# Antibody variants at a largely helical surface of ribonuclease VapC

The surface of ribonuclease VapC covered by this antibody Fv is built mostly from helices and the loops beside them. It presents a group of aliphatic and aromatic side chains, a stretch where lysine and arginine flank a tryptophan, and several glutamates.

Target sequence: MRFLLDTCVLSELLRAVPAQPVVDWIAAQEEVDLCISVLTVGEIHKGAEKVSDPARRTKIRKWLERDLTERFYGRILPIDIQVARVWGTVQAKAEANGRPMPAIDGLIAATAIAHDLTVVTRNTRDMEISGVSLLNPWTS

Starting heavy and light variable domains: VH: QVQLVQSGAEVKKPGASVKVSCKAFGYTFTSYLIHWVRQAPGQGLEWVGWIRPSRGDTKYAQKFQGRVTMTRDTSISTAYMELSRLRSDDTAVYYCARPRVLFMLGALAVWGQGTMVTVSS VL: DIQMTQSPSSVSASVGDRVTIACRASQDVLYTLNWYQQRPGKAPQLLIYAAARLQSGVPSRFSGSGSGTDFTLTINSLQPEDFATYYCQQSLEYPYTFGGGTKLEIK

The two are predicted to dock like this:
Amino acid sequence: MRFLLDTCVLSELLRAVPAQPVVDWIAAQEEVDLCISVLTVGEIHKGAEKVSDPARRTKIRKWLERDLTERFYGRILPIDIQVARVWGTVQAKAEANGRPMPAIDGLIAATAIAHDLTVVTRNTRDMEISGVSLLNPWTS
Amino acid sequence: QVQLVQSGAEVKKPGASVKVSCKAFGYTFTSYLIHWVRQAPGQGLEWVGWIRPSRGDTKYAQKFQGRVTMTRDTSISTAYMELSRLRSDDTAVYYCARPRVLFMLGALAVWGQGTMVTVSS
Amino acid sequence: DIQMTQSPSSVSASVGDRVTIACRASQDVLYTLNWYQQRPGKAPQLLIYAAARLQSGVPSRFSGSGSGTDFTLTINSLQPEDFATYYCQQSLEYPYTFGGGTKLEIK
């Protein structure tokens, strides 16, 4: 495992016409190198609940439960005590510098730091204060 | 070069079993599902199922449940499909195929050359 | 199961022609619609994934469009190597299901 995919990457791939640099970056990777946080599963599910068309909402939920969960089986990282301790450290540093991270972003960064991973995200600026390795596939 | 190489053609009698192999080259075998798709002569394509080489778990189309068994040997990067209690309507070319990448819901980008299985008396 | 219906079942065309092939899903498949080309005696080859994305190495004369239940494959300026059978396939739900195919023949 090398890369922790932030929610915005998965959301981009669900669009009708995803950004080509993101598609190309994902296509170049081995599946075993890609992982997600349990928080990303939750955020995708929250996004699916907001779809206004009930039939489309049902299809997206079914896709999430079956296909996405099966593909990432064994590569969905929990928020455990190791991650929580790292989060406390990085969040305290961010707050001391007057740049607190949003809670989800801080936990994503902490997960990646705890597992020596690179966070793949469009929002590199929001996590920079954590010191986590970052990659933005939209600009690379 | 990424490729899938299948075992040779087989001729079987009704009631027998057949086991087709699919050897992977040029990529990490345990990173991708292996799907099986068949095509009867002059007919379209029919999904049989998949195996996940890393865990050995499987999914079968209901039509084949109870007659198909998919296995793999990760030490030689090879997947297998066994179909039992063969009937004449099981005569088909059997393909193994690998998905393109994560997130593109089963687009099958790499195909084996196919294995003809003929079931006749 | 999600049934995939292709039309036409066959078409005769000449080199240089434009051909459009339709695929209809019995249920909403979002954008999880793929197109394959199969030349006689060969394995299928992926042309289009996610309704409209060209697979690497596929000529730009191939294009896909649609979402939900109605999809099209368009081949601009047919070449001799394009005479083959074309299949659509949904990959939203198991079992994965294919259209019945469209045979493109030289006129």
């Amino acid at each position: 495992m090398r890369f922790l995919l932030d929610t915005c990457v998965l959301s981009e791939l669900l669009r009708a016409v995803p950004a080509q640099p993101v598609v190309d970056w994902i296509a170049a990777q081995e599946e075993v190198d890609l992982c997600i946080s349990v928080l990303t599963v939750g955020e995708i599910h929250k996004g699916a609940e907001k779809v206004s068309d009930p039939a489309r909402r049902t299809k997206i939920r079914k896709w999430l439960e079956r296909d996405l969960t099966e593909r990432f089986y064994g590569r969905i990282l929990p928020i455990d005590i190791q991650v929580a301790r790292v989060w406390g450290t990085v969040q305290a540093k961010a707050e001391a510098n007057g740049r607190p991270m949003p809670a989800i972003d801080g936990l994503i960064a902490a997960t990646a730091i705890a597992h020596d991973l690179t966070v793949v995200t469009r929002n590199t600026r929001d996590m920079e204060i954590s010191g986590v390795s970052l990659l933005n596939p939209w600009t690379s | 070069q990424v490729q899938l190489v299948q075992s040779g053609a087989e001729v079987k009698k009704p009631g027998a079993s057949v086991k087709v192999s699919c050897k992977a080259f040029g990529y990490t075998f345990t990173s991708y599902l292996i799907h099986w798709v068949r095509q009867a002569p002059g007919q379209g394509l029919e999904w049989v199922g998949w195996i996940r080489p890393s865990r050995g778990d499987t999914k079968y189309a209901q039509k084949f449940q109870g007659r198909v068994t998919m296995t793999r040997d990760t030490s030689i990067s090879t997947a297998y499909m066994e179909l039992s209690r063969l009937r004449s309507d099981d005569t088909a070319v059997y393909y193994c195929a690998r998905p393109r990448v994560l997130f593109m819901l089963g687009a099958l980008a790499v195909w084996g050359q196919g294995t003809m299985v003929t079931v006749s008396s | 199961d999600i049934q995939m219906t292709q039309s036409p079942s066959s078409v005769s065309a000449s080199v240089g022609d434009r051909v459009t092939i339709a695929c209809r899903a019995s249920q909403d498949v979002l954008y999880t619609l793929n197109w394959y080309q199969q030349r006689p005696g060969k394995a299928p080859q992926l042309l289009i994934y996610a309704a409209a994305r060209l697979q690497s190495g596929v000529p730009s004369r191939f294009s896909g469009s649609g979402s939900g239940t109605d999809f099209t494959l368009t081949i601009n300026s047919l070449q001799p190597e394009d005479f083959a059978t074309y299949y659509c396939q949904q990959s939203l739900e198991y079992p994965y299901t294919f259209g019945g195919g469209t045979k493109l023949e030289i006129k």

All structures and effects on binding described here are estimates from structure prediction, not measurements. Numbering is sequential along each chain and follows no antibody scheme. Each candidate adds one mutation to the template, the best design so far, and is compared with it.

## Glutamine in place of light Arg53

In silico, affinity with glutamine in place of light Arg53 is about on par with the template's. In CDR-L2, the arginine hydrogen-bonds to target Gln20, whereas glutamine only grazes target Ala16, Val17 and Pro18. Elsewhere, heavy Arg55 gains a hydrogen bond to target Tyr73, which may offset the loss. The template is unchanged.

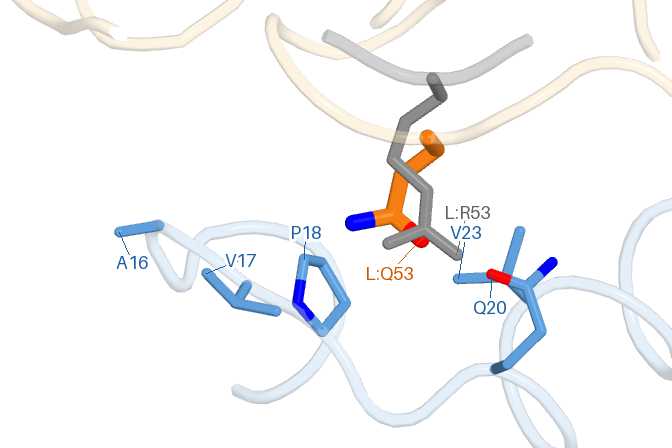
Light Arg53 (gray) and its glutamine replacement (orange), with target Ala16, Val17, Pro18 and Gln20 (blue). In every panel, a dashed line is a polar contact in that particular model; some don't hold up in repeat predictions, and the text doesn't count them.

## Glutamine in place of light Glu93

With glutamine in place of light Glu93, predicted affinity sinks far below the template's. This CDR-L3 glutamate forms salt bridges with target Lys59 and Lys62. Glutamine has nearly the same shape but no charge, suggesting that charge is what matters beside these lysines. The candidate cannot be placed reliably on the target, so its contacts are unknown, and glutamate stays.

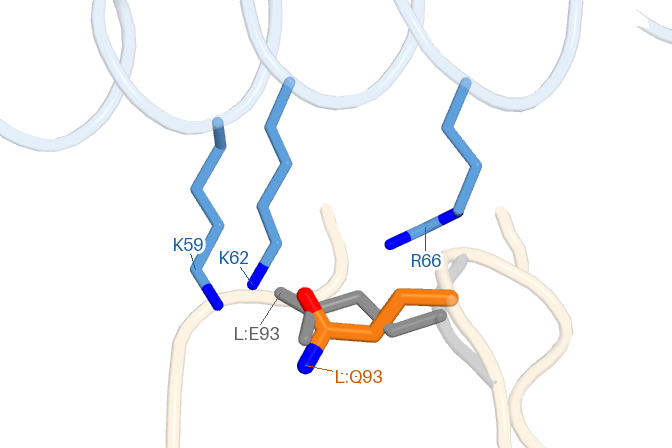
Glutamine in place of light Glu93, laid onto the template's pose, with target Lys59, Lys62 and Arg66.

## Serine in place of heavy Arg55

In the modelled complex, the candidate with serine in place of heavy Arg55 binds more favorably than the template. Either CDR-H2 residue rests against target Tyr73, but heavy Arg52 now packs there too, perhaps because a bulky, like-charged neighbor is gone. Backbone hydrogen bonds appear between heavy Arg100 and target Arg71 and between light Asp28 and target Lys59, while light Tyr31 leaves target Ala16. This candidate becomes the template.

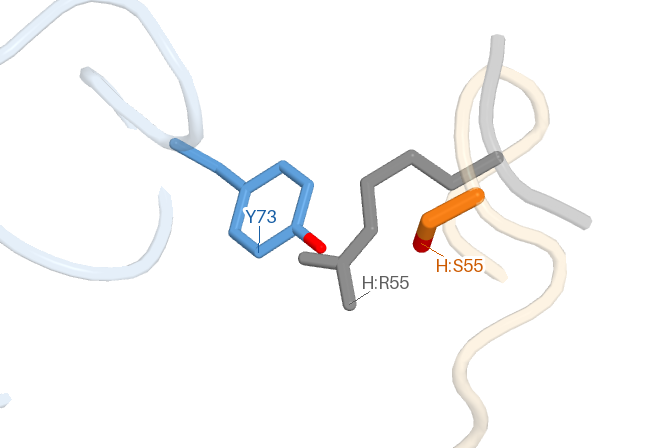
Serine in place of heavy Arg55, with target Tyr73.

## Lysine in place of light Leu92

For lysine in place of light Leu92, the predicted effect on binding is strongly unfavorable. The CDR-L3 leucine lies against target Lys59 and Trp63, and its backbone hydrogen-bonds to target Arg66. No dependable pose emerges for the candidate, but a positive charge would plausibly be repelled by these basic neighbors. Leucine is retained.

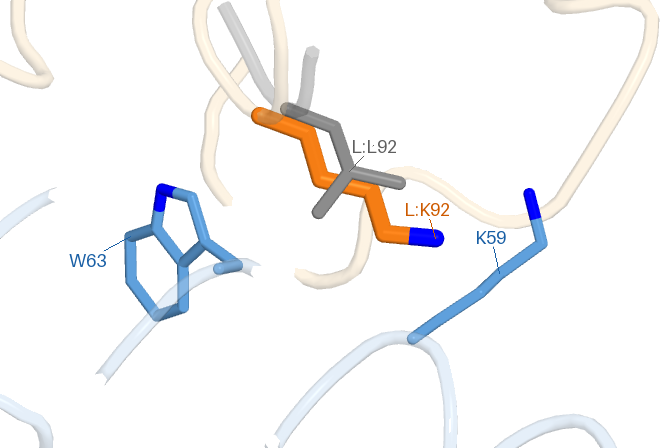
Lysine in place of light Leu92, superposed on the template's pose, with target Lys59 and Trp63.

## Isoleucine in place of heavy Leu102

Computed affinity declines relative to the template with isoleucine in place of heavy Leu102. From CDR-H3, leucine reaches a hydrophobic cluster of target Leu13, Ile26, Leu34 and Phe72; isoleucine meets target Arg71 instead. Light Leu30 also loses its packing with target Arg56, and light Ser91 its backbone hydrogen bond to target Arg66. Branching nearer the backbone probably spoils the fit despite similar hydrophobicity. The mutation is dropped.

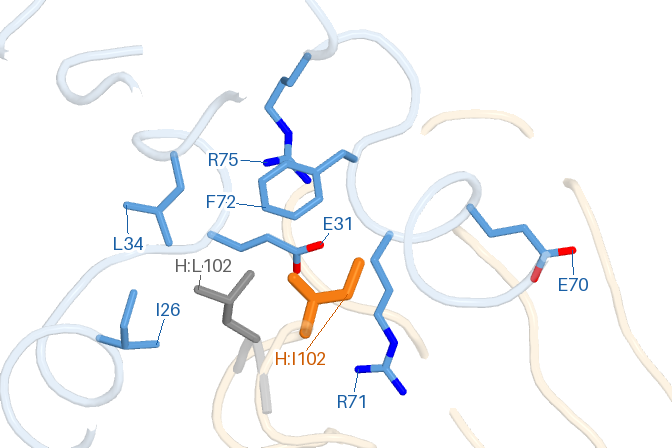
Isoleucine in place of heavy Leu102, with target residues including Ile26, Leu34, Arg71 and Phe72.

## Glutamine in place of light Ser91

With glutamine in place of light Ser91, affinity is expected to fall below the template's. The CDR-L3 serine makes a backbone hydrogen bond to target Arg66, while glutamine merely brushes target Trp63 and Arg66. Light Glu93 gains a salt bridge to target Lys59, but heavy Arg100 loses its backbone bond to target Arg71. The longer side chain may displace the loop. Serine stays.

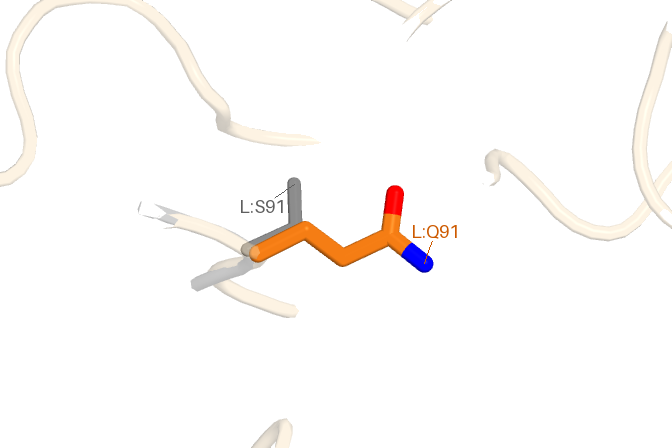
Glutamine in place of light Ser91, with no target residue near enough to draw.

## Glycine in place of heavy Arg100

The candidate with glycine in place of heavy Arg100 is modelled to bind more favorably than the template. This CDR-H3 position gives up its backbone hydrogen bond to target Arg71 for a marginal contact. Nearby, heavy Phe103 gains packing with target Val23 and Ile26, although heavy Leu102 parts from target Leu34. Glycine may let the loop settle into the hydrophobic patch, and it removes a positive charge near target Arg71. The mutation is carried forward.

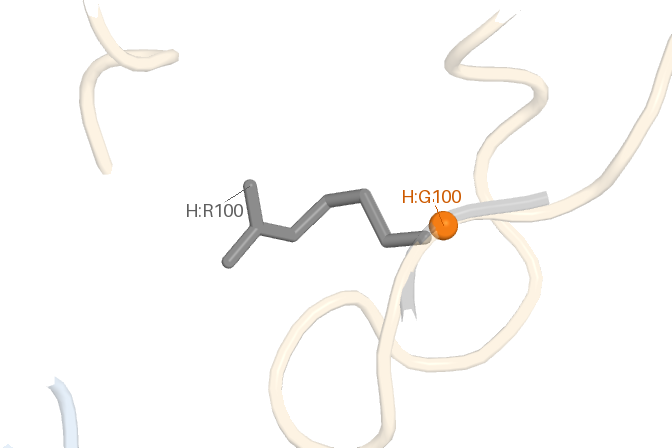
Glycine in place of heavy Arg100, with no target residue close enough to show.

## Valine in place of light Leu92

For valine in place of light Leu92, the predicted effect on binding is about neutral. Valine preserves the packing with target Lys59 and Trp63 and the backbone bond to target Arg66, so a smaller aliphatic residue seems sufficient. Light Asp28 loses its hold on target Lys59, which gains a salt bridge with light Glu93, and light Leu30 now packs against that lysine and target Trp63. The template keeps leucine.

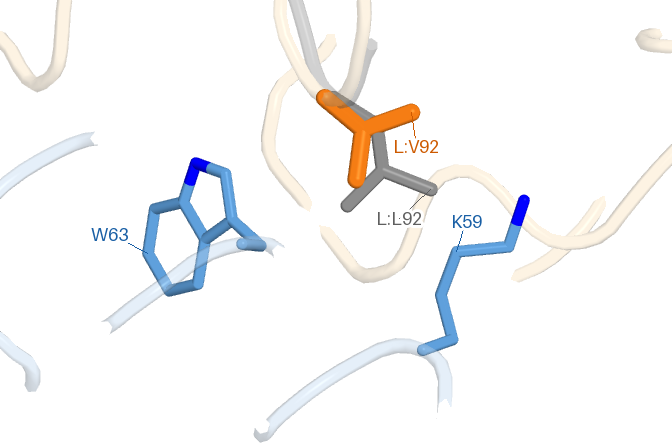
Valine in place of light Leu92, with target Lys59 and Trp63.

## Asparagine in place of light Leu30

In silico, asparagine in place of light Leu30 lowers affinity relative to the template. The CDR-L1 leucine sits against target Arg56 and Ile60, which asparagine hardly reaches. A polar amide is probably a poor partner for isoleucine and the hydrocarbon stem of arginine. Leucine remains.

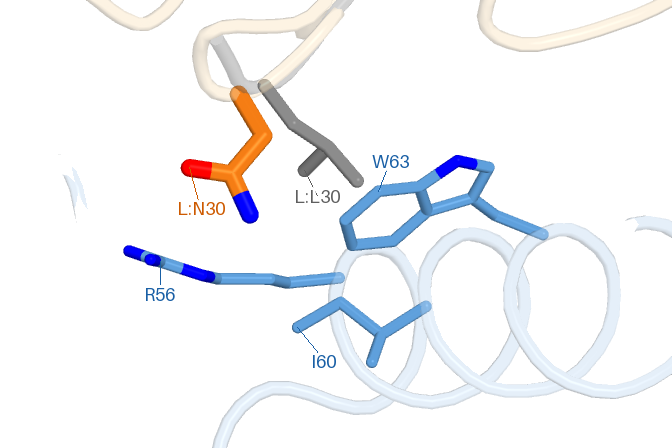
Asparagine in place of light Leu30, with target Arg56, Ile60 and Trp63.

## Glutamine in place of light Thr32

With glutamine in place of light Thr32, predicted affinity stays roughly level with the template's. Both side chains lean on target Trp63 from CDR-L1, and no other contact changes. The site appears to accept a longer polar residue without benefiting, and threonine is kept.

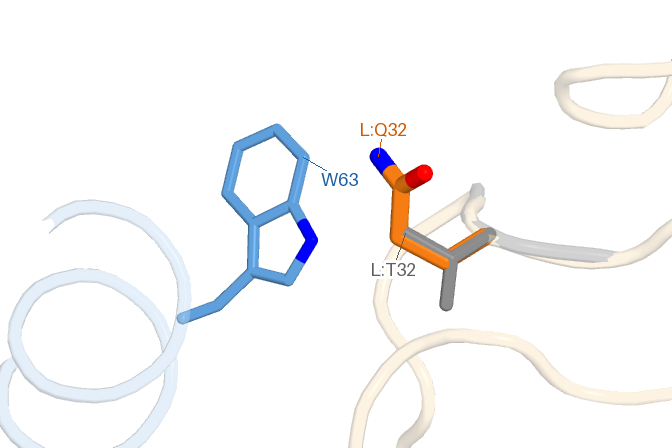
Glutamine in place of light Thr32, with target Trp63.

## Methionine in place of heavy Phe103

In the modelled complex, the candidate with methionine in place of heavy Phe103 binds about as favorably as the template. The CDR-H3 ring covers target Leu13, Val23 and Ile26, and methionine keeps all but the last. A large nonpolar side chain seems to serve here even without aromaticity. The template is unchanged.

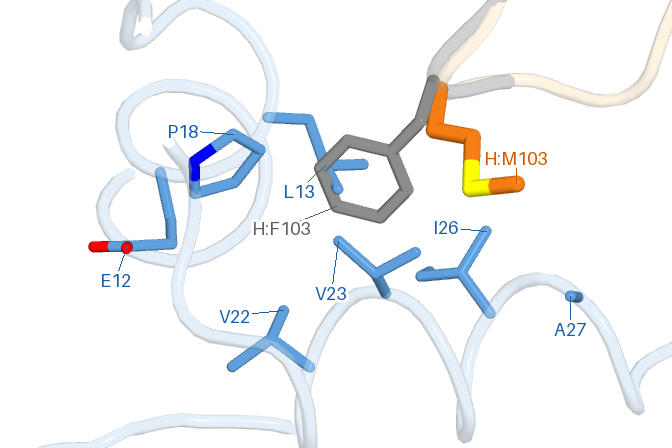
Methionine in place of heavy Phe103, with target residues including Leu13, Val23 and Ile26.

## Serine in place of light Leu30

For serine in place of light Leu30, the computed effect on binding is unfavorable. Leucine's packing with target Arg56 and Ile60 disappears, and serine finds no lasting contact. Light Asp28 loses its backbone bond to target Lys59, while light Glu93 gains a salt bridge to target Lys62. Together with the asparagine result, this suggests a need for nonpolar bulk, and leucine again stays.

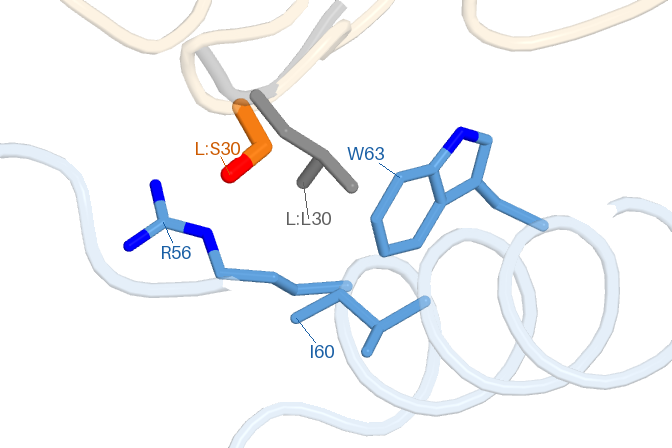
Serine in place of light Leu30, with target Arg56, Ile60 and Trp63.

## Valine in place of heavy Arg52

Computed affinity declines steeply from the template's with valine in place of heavy Arg52. The CDR-H2 arginine lies against target Tyr73, whereas valine makes no persistent contact. Valine is probably too short to reach a ring that suits arginine's long chain and flat cationic tip. New contacts of light Tyr31 with target Ala16 and light Glu93 with target Lys59 do not compensate, and arginine is retained.

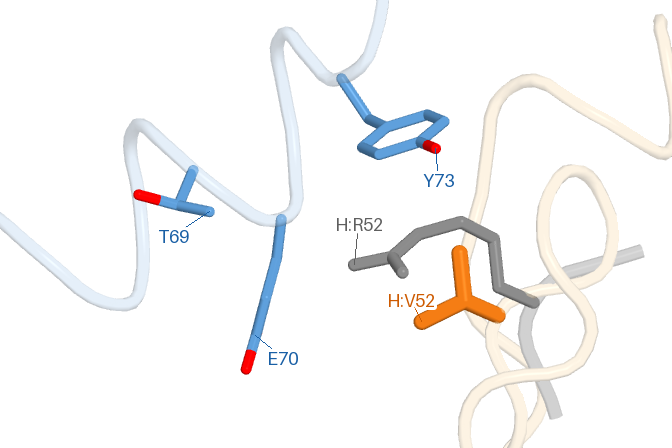
Valine in place of heavy Arg52, with target Thr69, Glu70 and Tyr73.

## Leucine in place of light Arg53

With leucine in place of light Arg53, affinity is expected to drop below the template's. In this template, arginine hydrogen-bonds to the backbone of target Leu13 and Arg15 and rests on target Pro18. Leucine keeps only the proline contact, and light Tyr31 trades a hydrogen bond to the backbone of target Leu14 for packing with target Ala16. Since glutamine is tolerated in the starting design, polarity may matter more than charge here. The mutation is dropped.

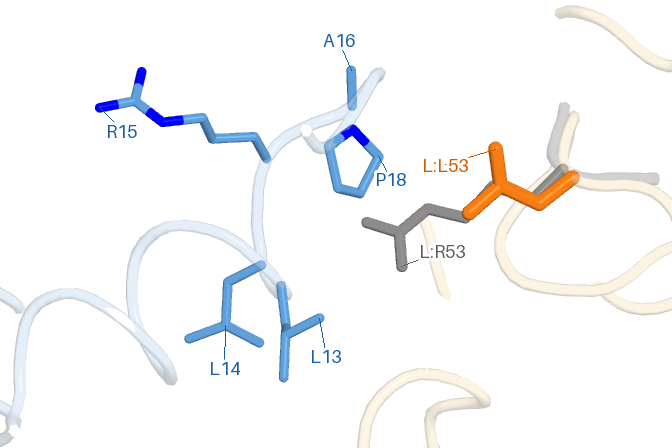
Leucine in place of light Arg53, with target Leu13, Leu14, Arg15, Ala16 and Pro18.

## Asparagine in place of heavy Leu33

The candidate with asparagine in place of heavy Leu33 is modelled to bind about as well as the template. Either CDR-H1 residue only skims target Glu70, so there is probably little to gain or lose from this change in polarity. The template keeps leucine.

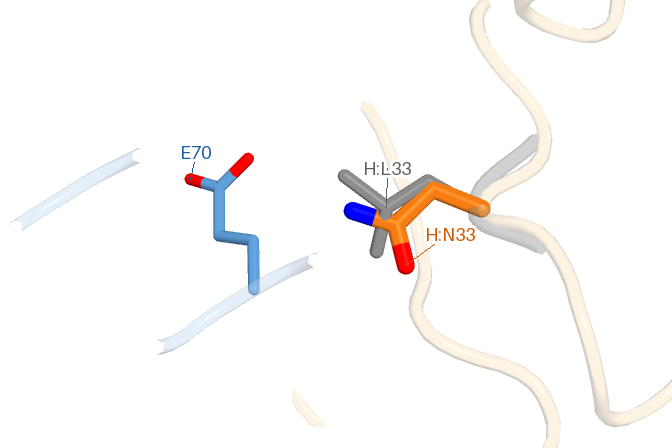
Asparagine in place of heavy Leu33, with target Glu70.

## Proline in place of heavy Val101

For proline in place of heavy Val101, the predicted effect on binding is favorable. Both residues make only glancing contact with target Glu31 and Arg71, so contacts do not explain the gain. Proline restricts the backbone and might hold CDR-H3 in a shape that presents heavy Leu102 and Phe103 to the target. This candidate becomes the template.

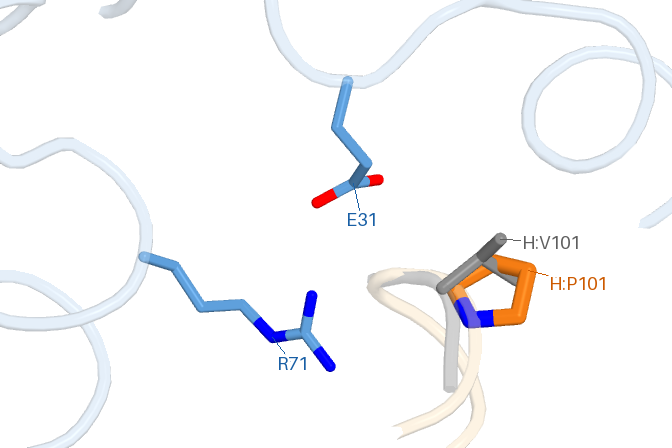
Proline in place of heavy Val101, with target Glu31 and Arg71.

## Leucine in place of heavy Tyr32

In silico, leucine in place of heavy Tyr32 improves affinity over the template. Both CDR-H1 residues pack against target Glu31. Light Tyr31 gains contact with target Trp63, while heavy Thr28 loses a hydrogen bond to target Glu30 and heavy Leu102 a backbone bond to target Glu31. These shifts offer no clear reason for the gain. The mutation is carried forward.

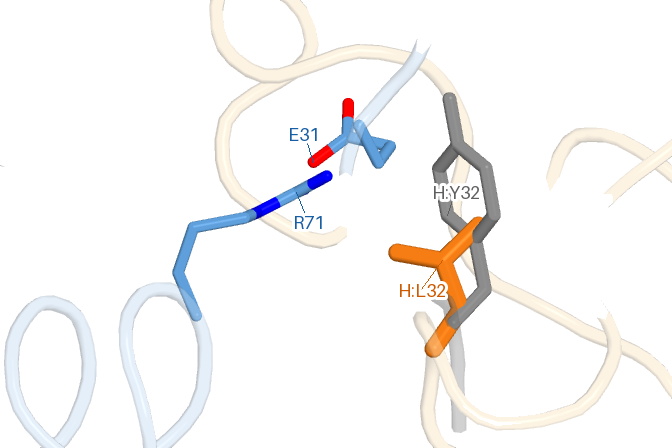
Leucine in place of heavy Tyr32, with target Glu31 and Arg71.

## The resulting design

The best design overall has leucine in place of Tyr32, serine in place of Arg55, glycine in place of Arg100 and proline in place of Val101, all in the heavy chain. It is predicted to bind far better than the start, and its interface is modelled with confidence.

Final sequences: VH: QVQLVQSGAEVKKPGASVKVSCKAFGYTFTSLLIHWVRQAPGQGLEWVGWIRPSSGDTKYAQKFQGRVTMTRDTSISTAYMELSRLRSDDTAVYYCARPGPLFMLGALAVWGQGTMVTVSS VL: DIQMTQSPSSVSASVGDRVTIACRASQDVLYTLNWYQQRPGKAPQLLIYAAARLQSGVPSRFSGSGSGTDFTLTINSLQPEDFATYYCQQSLEYPYTFGGGTKLEIK

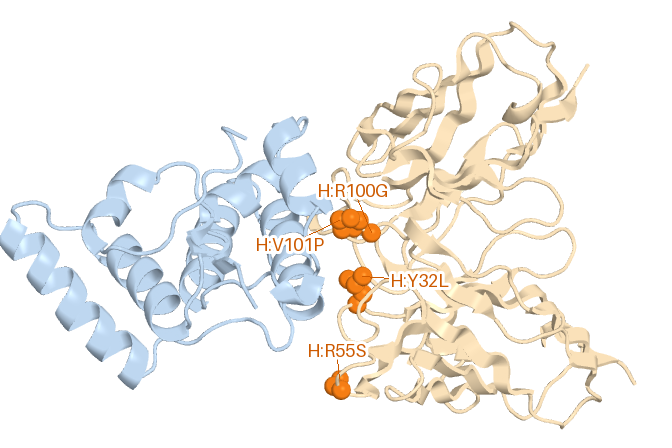
The whole final complex, with the target pale blue, the binder pale orange and side chains that differ from the start as orange spheres.

## What this VapC surface wants from a binder

At the hydrophobic patch around target Leu13, Val23, Ile26 and Phe72, the predictions favor nonpolar CDR-H3 side chains: leucine rather than isoleucine at heavy 102, and phenylalanine or methionine at heavy 103. Glycine and proline are preferred just before them, possibly for loop shape. Target Tyr73 is best met by arginine at heavy 52 with a small serine at heavy 55, and target Glu31 by leucine rather than tyrosine at heavy 32.

Along the basic stretch around target Trp63, the predictions favor aliphatic residues at light 30 and 92, a small residue at light 91 and a negative charge at light 93, although its salt bridges come and go between models. Light 53 appears to need a side chain that can hydrogen-bond, while light 32 and heavy 33 tolerate the amides tried.

The changes most to be avoided, given their large predicted losses, are neutralizing light Glu93, putting lysine at light 92 and shortening heavy Arg52 to valine. Small polar residues at light 30, glutamine at light 91 and leucine at light 53 are also disfavored.